Side-chain edits in a nanobody designed against Marinomonas UspA

The target is UspA from Marinomonas: MYQSIAMPVDLSHTDKLEKALKVTGDLAKLYSSKVYLLAVTASAPSSIAHNLKEFKERLDSYAKAQEGEFGVIFEAVVIPCADPAADMDKSLNHWLHENPVDLVVMASHVPSFKDHIFHSHGSFLASHTDKSILLVR

The starting binder is a nanobody, numbered sequentially along its chain: QVQLVESGGGMVQPGGSLRLSCAASGFTFSDYEMSWVRRAPGKGPEWVSYINKKGSLKLYADSVKGRFTISRDNAKNTLYLQMNSLKPEDTALYYCARDSQKKFGYDYWGQGTQVTVSS

Predicted starting complex, target first:
Amino acid sequence: MYQSIAMPVDLSHTDKLEKALKVTGDLAKLYSSKVYLLAVTASAPSSIAHNLKEFKERLDSYAKAQEGEFGVIFEAVVIPCADPAADMDKSLNHWLHENPVDLVVMASHVPSFKDHIFHSHGSFLASHTDKSILLVR
Amino acid sequence: QVQLVESGGGMVQPGGSLRLSCAASGFTFSDYEMSWVRRAPGKGPEWVSYINKKGSLKLYADSVKGRFTISRDNAKNTLYLQMNSLKPEDTALYYCARDSQKKFGYDYWGQGTQVTVSS
């Protein structure tokens, strides 16, 4: 049960991910799961210090830190898109459609997730009725 | 006015150590995540390390992991980077950068401090 777990993350709000990450880590230990940490980011550089390579490296470091803490595999997944503010739901849904995950864990208090994934009645849930979804408050 | 002032750079032999400091002013330092970013001659910026608001989460680029340690003192509004086992490829201008709260990115950085590792 739950051999693969996807957890969307926002590197700008890691303090709001702590509870969801604990839940994910505990479940992954219990079921010997692999965890995918999914982050959506802009595909083109827009500042002096930001590009996809730097974003991937920072997400990899985050995943490795969690792997060290929980003793299970955390894989970083960068999902590039042209406009994360407009297209986060579409980008996440596309990845989840293409990849066989058993459970999606969402931190419901992360601002970038609240308005784009769950604000409209069931749009994310309607797209993934074949998966278990756990909302962590 | 937001200001970030780096110091502690210099010339050092391979295998040596340096400690960089970044003095922050003009904002509530403890409300912001911070990073170190470096720029080697002729290259683009390279992220080095990150620390969250409380200092409880610290992240490192693979190239510096195990050699560099990021820390912060929120009471003194200061960010630090302890650099050990320095290599010639660590030669760069090192910037203290404030992570943006709106999107992944930096909204302010300092003038940088030069680190030169050569025999």
């Amino acid at each position: 049960m739950y051999q693969s777990i996807a957890m969307p993350v926002d590197l700008s709000h890691t303090d709001k991910l702590e509870k969801a990450l604990k839940v994910t880590g505990d479940l992954a230990k219990l079921y010997s799961s692999k965890v995918y940490l999914l982050a959506v980011t802009a595909s083109a550089p827009s500042s002096i210090a930001h590009n996809l390579k730097e974003f991937k490296e920072r997400l990899d470091s985050y995943a490795k830190a969690q792997e060290g803490e929980f003793g299970v595999i955390f894989e970083a997944v960068v999902i590039p898109c042209a406009d994360p503010a407009a297209d986060m739901d579409k980008s996440l849904n596309h990845w989840l459609h293409e990849n066989p995950v058993d459970l999606v864990v969402m931190a419901s208090h992360v601002p970038s997730f609240k308005d784009h994934i769950f604000h409209s009645h069931g749009s994310f849930l309607a797209s993934h009725t074949d998966k278990s979804i756990l909302l962590v408050r | 006015q937001v200001q970030l002032v780096e110091s502690g750079g210099g010339m050092v032999q391979p295998g040596g150590s340096l400690r960089l400091s970044c003095a922050a002013s003009g904002f509530t330092f403890s409300d912001y995540e911070m990073s170190w970013v470096r720029r080697a001659p002729g290259k683009g910026p390279e992220w080095v390390s990150y620390i969250n608001k409380k200092g409880s989460l610290k992240l490192y680029a693979d190239s510096v992991k195990g050699r560099f340690t990021i820390s912060r003192d929120n009471a003194k509004n200061t960010l630090y980077l302890q650099m050990n086992s320095l290599k010639p490829e660590d030669t760069a201008l090192y910037y203290c950068a404030r992570d943006s709260q709106k999107k992944f990115g930096y909204d302010y950085w300092g003038q940088g401090t030069q680190v030169t590792v050569s025999s």

All structures, gains, losses and neutral effects described here are computed rather than measured.

If Tyr50Leu is made in CDR2, the binder is predicted to bind about as well as the starting design, its parent. The tyrosine hydrogen-bonds to target Thr14 and rests against target Arg58. Leucine only grazes that arginine, but binder Glu33 picks up a hydrogen bond to the threonine, which may compensate. The edit is not kept.

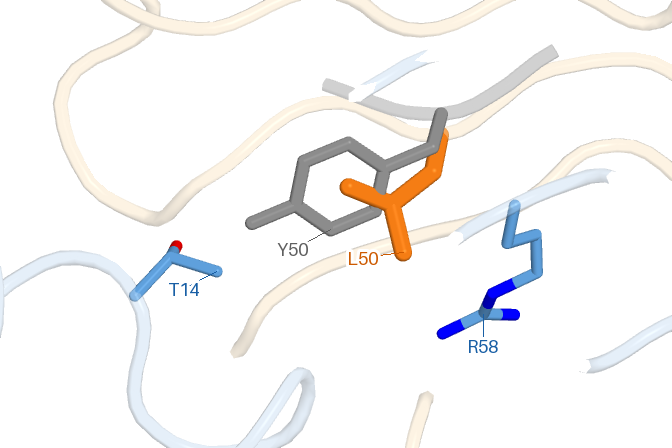
Tyr50Leu, with the old side chain in gray, the new one in orange, and target Thr14 and Arg58 in blue. Throughout, dashed lines are the polar contacts of just the one model drawn; a bond that most other predictions lack is treated as absent in the text.

For Phe104Asp in CDR3, the model indicates impaired binding. The parent's ring lies against target His50, Phe55 and Arg58, whereas the mutant cannot be placed reliably. A small, charged group is probably a poor substitute for that broad nonpolar surface.

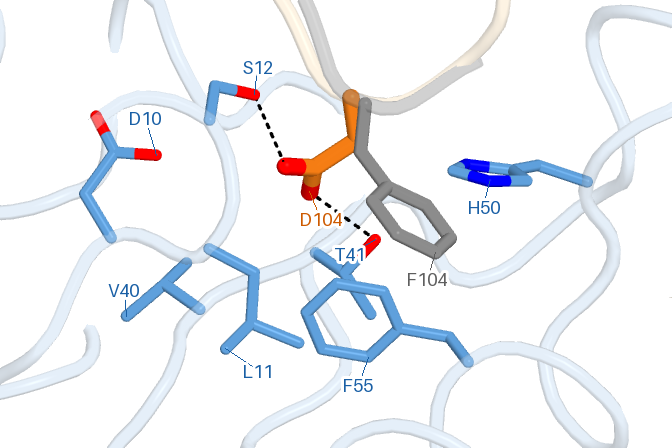
Phe104Asp, with target residues including Leu11, His50 and Phe55.

The predicted verdict on Tyr106Lys in CDR3 is greatly improved binding. Packing against target Ala49 and His50 gives way to a salt bridge with target Glu54. This charge pair apparently outweighs both the like charge of nearby target Arg58 and the loss of packing by binder Phe104 on target His50 and binder Trp109 on target Ile48. The mutant becomes the parent.

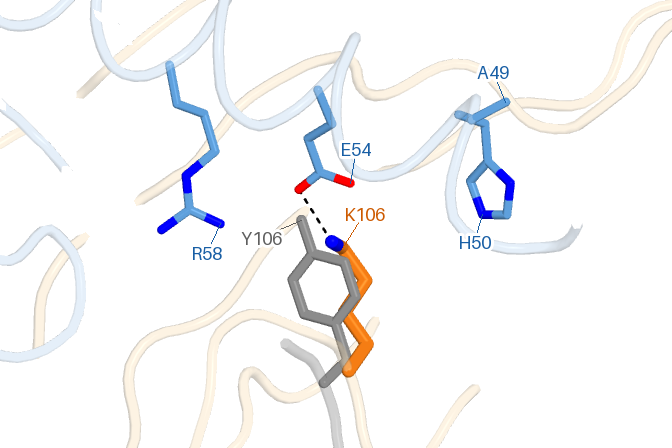
Tyr106Lys, with target Ala49, His50, Glu54 and Arg58.

Leu57Tyr in CDR2 is expected to weaken binding severely. The leucine sits against target Thr14 and Tyr62, both in helices. The larger, more rigid tyrosine may not fit there, although the mutant yields no dependable structure to confirm this.

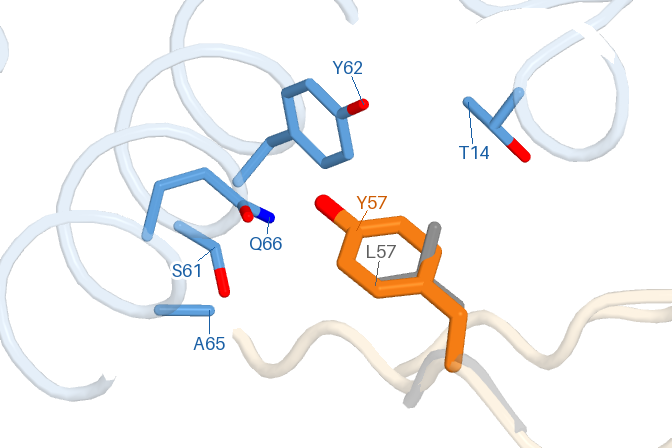
Leu57Tyr laid onto the parent's pose, with target residues including Thr14 and Tyr62.

If Tyr50Gln is made, the binder is predicted to bind far worse. The parent's tyrosine leans on target Arg58, and with glutamine the binding arrangement becomes uncertain. Since leucine is tolerated in the starting design, the likely problem is the loss of nonpolar surface.

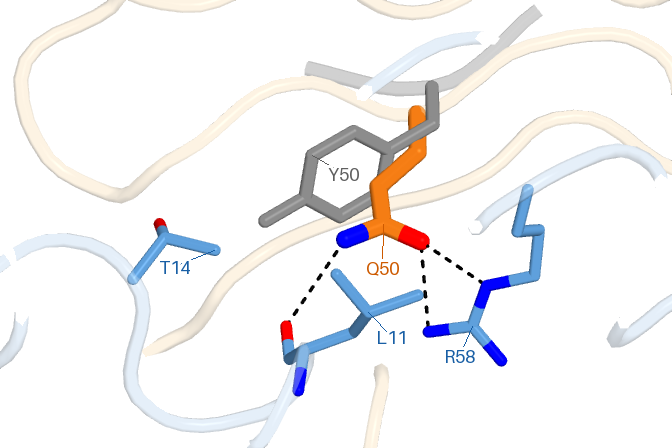
Tyr50Gln, with target Leu11, Thr14 and Arg58.

For Tyr50Phe, the model indicates essentially unaltered binding. Phenylalanine meets target Arg58 as tyrosine does, suggesting that the hydroxyl adds little in this parent. Tyrosine is retained.

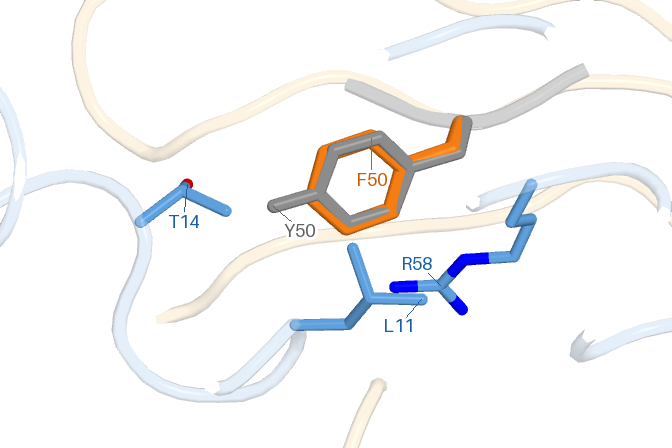
Tyr50Phe, with target Leu11, Thr14 and Arg58.

The predicted verdict on Glu33Ser, Lys53Arg, Asp99Glu and Lys106Pro together is much worsened binding. In the parent, Glu33 in CDR1 only brushes the target and Lys53 in CDR2 has no stable contact, while Asp99 and Lys106 in CDR3 form salt bridges with target Arg58 and Glu54, respectively. The mutant has no reliable placement. Proline removes the positive charge and could distort the loop, but its effect cannot be separated from the others.

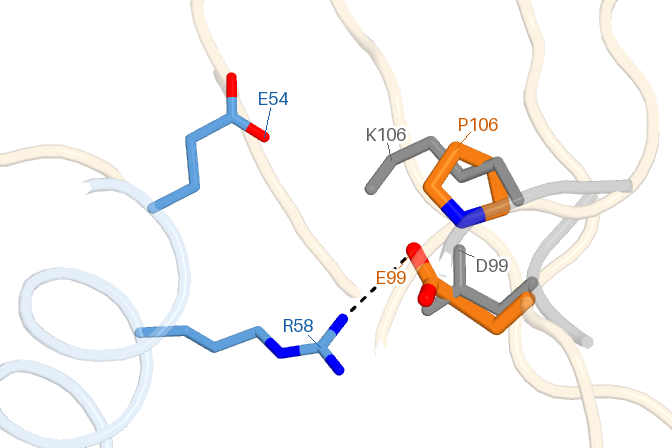
Lys106Pro and Asp99Glu, with target Glu54 and Arg58.

Phe104Leu is expected to weaken binding greatly. The ring contacts target Asn51, Glu54, Phe55 and Arg58. Leucine keeps target Asn51 and Phe55 and adds target Leu52, but loses the other two. Binder Glu33 gains a hydrogen bond and packing with target Ser12, and binder Lys54 a salt bridge with target Asp15, without making up the difference. Hydrophobicity alone therefore seems insufficient at position 104.

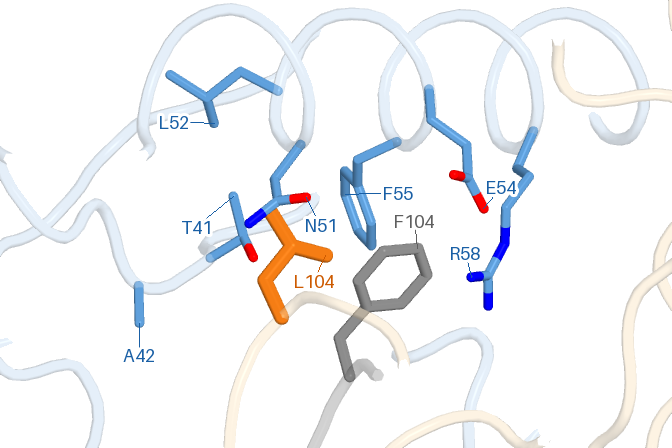
Phe104Leu, with target residues including Asn51, Leu52, Glu54, Phe55 and Arg58.

If Asn52Asp is made in CDR2, the binder is predicted to bind far worse. Asparagine only skims target Thr14, and aspartate holds no steady contact. The binder shifts, and its Leu57 comes away from that threonine, so the added charge may act indirectly by disturbing neighboring packing.

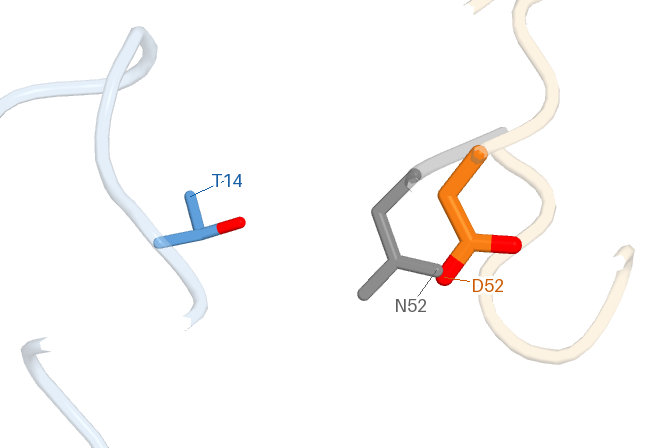
Asn52Asp, with target Thr14.

For Ser56Ile in CDR2, the model indicates impaired binding. Serine lightly touches target Glu18, while isoleucine finds no lasting partner. In the shifted complex, binder Gln101 hydrogen-bonds to the backbone of target Leu11, but binder Asp62 approaches target Glu57 and Asp60. Repulsion among these acidic groups may contribute to the loss.

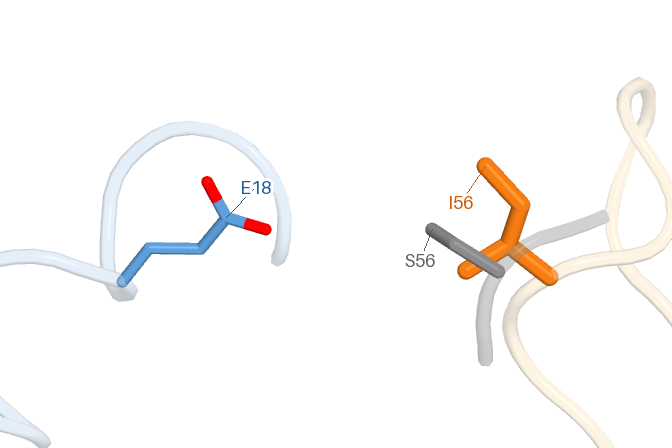
Ser56Ile, with target Glu18.

The predicted verdict on Asp99Glu alone is improved binding. Both side chains form a salt bridge with target Arg58, and glutamate also comes near the like-charged target Glu54. Its extra methylene may allow better bridge geometry, although the contacts themselves do not explain the gain. This mutant becomes the parent.

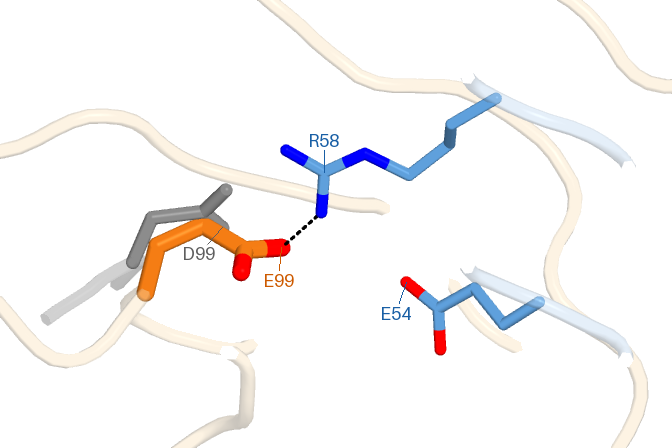
Asp99Glu, with target Glu54 and Arg58.

Phe29Ile and Glu33Ser in CDR1, combined with Gln101Asn and Lys103Tyr in CDR3, are expected to improve binding. Position 29 has no stable target contact before or after, and position 33 gives up faint contacts with target Leu11, Ser12 and Arg58. Binder Asn101 and Tyr103 newly graze target His13 and Ser12, respectively. Meanwhile, binder Phe104 gains packing against target Leu11 and a backbone hydrogen bond to target Ser12. The benefit may come from seating CDR3 better against this target loop, but no single edit can be credited. All four pass into the parent.

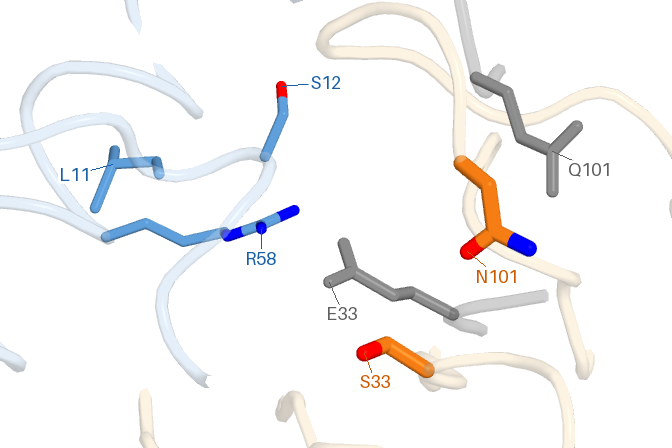
Glu33Ser and Gln101Asn, with target Leu11, Ser12 and Arg58.

If Tyr50Gln is made in this parent, the binder is again predicted to bind far worse. Tyrosine still lies against target Arg58, and the mutant again lacks a trustworthy pose. The apparent need for nonpolar surface here persists despite the surrounding edits.

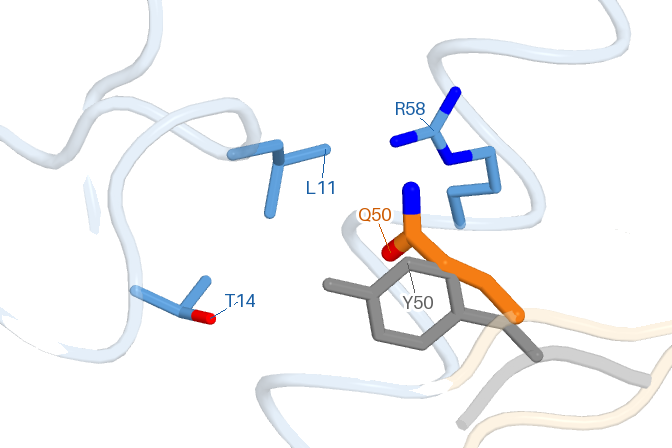
Tyr50Gln, with target Leu11, Thr14 and Arg58.

For Ile29Phe, Lys54Ser, Glu99Asp and Asn101Lys together, the model indicates severely impaired binding. Serine forfeits the salt bridge between binder Lys54 in CDR2 and target Glu18. Binder Asp99 still pairs with target Arg58, position 101 loses its light touch on target His13, and position 29 remains without steady contact. Binder Leu59 gains packing against target Arg58, but binder Phe104 loses its hold on target Leu11 and Ser12. Several losses could matter, and their shares are unresolved.

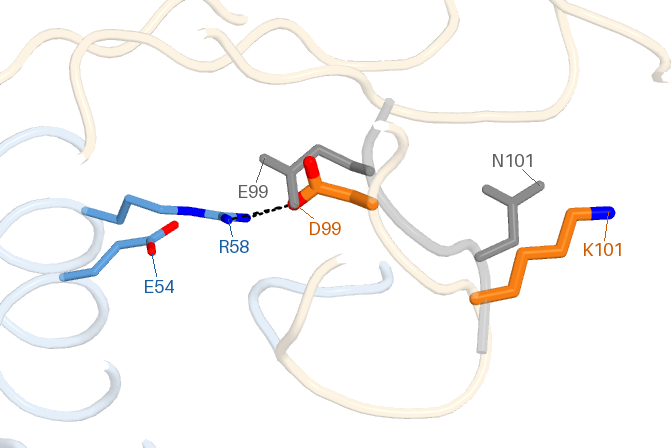
Glu99Asp and Asn101Lys, with target Glu54 and Arg58.

The predicted verdict on Leu59Thr in CDR2 is much worsened binding. Leucine covers target Ser61 and Tyr62, whereas threonine contacts target Arg58 and Ser61, hydrogen-bonding to the serine. The binder moves, losing the backbone hydrogen bonds from its Tyr60 to target Ser61 and its Phe104 to target Ser12. Binder Asp62 also loses a salt bridge with target Lys64 and nears the like-charged target Glu57. The leucine's nonpolar bulk probably helps keep the wider interface in register.

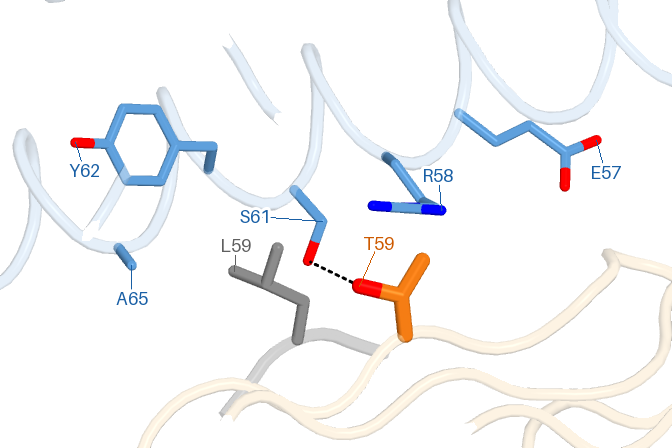
Leu59Thr, with target residues including Arg58, Ser61 and Tyr62.

Phe104Gln is expected to weaken binding greatly. Phenylalanine lies against target Leu11, Glu54, Phe55 and Arg58, with a backbone hydrogen bond to target Ser12. Glutamine instead contacts target Asp10 and Phe55 and hydrogen-bonds to the backbone of target Leu11 and Val40. The pose changes, giving binder Pro45, Trp47 and Tyr50 new contacts, yet these apparently cannot replace the fit of the aromatic ring.

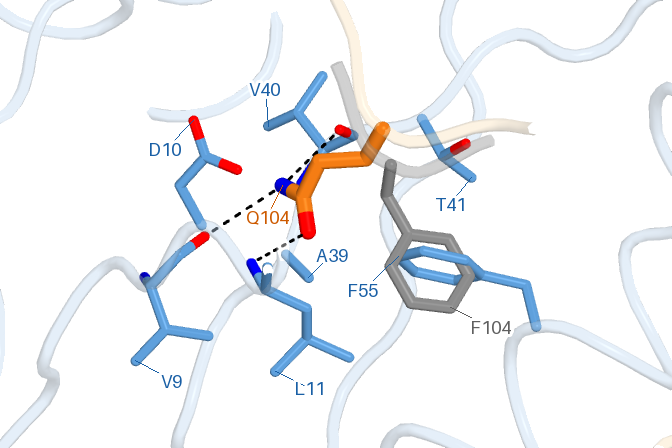
Phe104Gln, with the parent laid onto the mutant's pose and target residues including Asp10, Leu11, Val40 and Phe55.

If Leu57Met, Glu99Asp, Tyr103Leu and Phe104Asp are made together, the binder is predicted to bind far worse. The edits alter the packing against target Thr14 and Tyr62, the partner of target Arg58, a faint contact with target Ser12 and the aromatic anchor of CDR3. No reliable complex emerges. Aspartate at 99 and at 104 each compares poorly in earlier single edits, so both may contribute, but neither is isolated here.

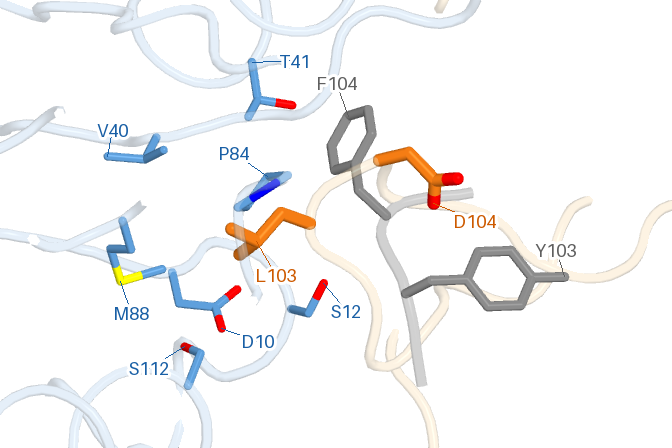
Phe104Asp and Tyr103Leu, with target residues including Asp10, Ser12, Val40 and Thr41.

The best design overall carries Phe29Ile, Glu33Ser, Asp99Glu, Gln101Asn, Lys103Tyr and Tyr106Lys. It is predicted to bind far better than the starting design, and its interface is modelled with moderate confidence.

Its sequence is: QVQLVESGGGMVQPGGSLRLSCAASGFTISDYSMSWVRRAPGKGPEWVSYINKKGSLKLYADSVKGRFTISRDNAKNTLYLQMNSLKPEDTALYYCARESNKYFGKDYWGQGTQVTVSS

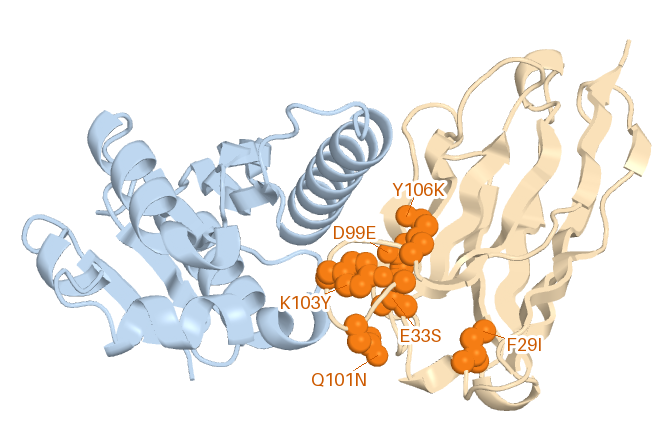
The final complex, with the target in pale blue, the binder in pale orange, and side chains that differ from the start as orange spheres.

The predictions favor a binder that surrounds the helical target residues Glu54 and Arg58 with complementary charges and nonpolar surface. On the binder, this means lysine at 106, glutamate rather than aspartate at 99, and tyrosine or phenylalanine at 50, with leucine also tolerated in the starting design. Phenylalanine is favored at 104, where it spans that helix and the target loop at Leu11 and Ser12, and leucines at 57 and 59 suit the surface around target Tyr62. Binder Lys54 pairs with target Glu18, and framework Pro45, Trp47, Tyr60 and Asp62 complete the interface, although none of these is edited alone.

The predictions disfavor binder glutamine at 50, aspartate at 52, isoleucine at 56, tyrosine at 57, threonine at 59, and leucine, glutamine or aspartate at 104. At 59 and 104 in particular, they favor keeping well-fitted nonpolar packing over trading it for new hydrogen bonds.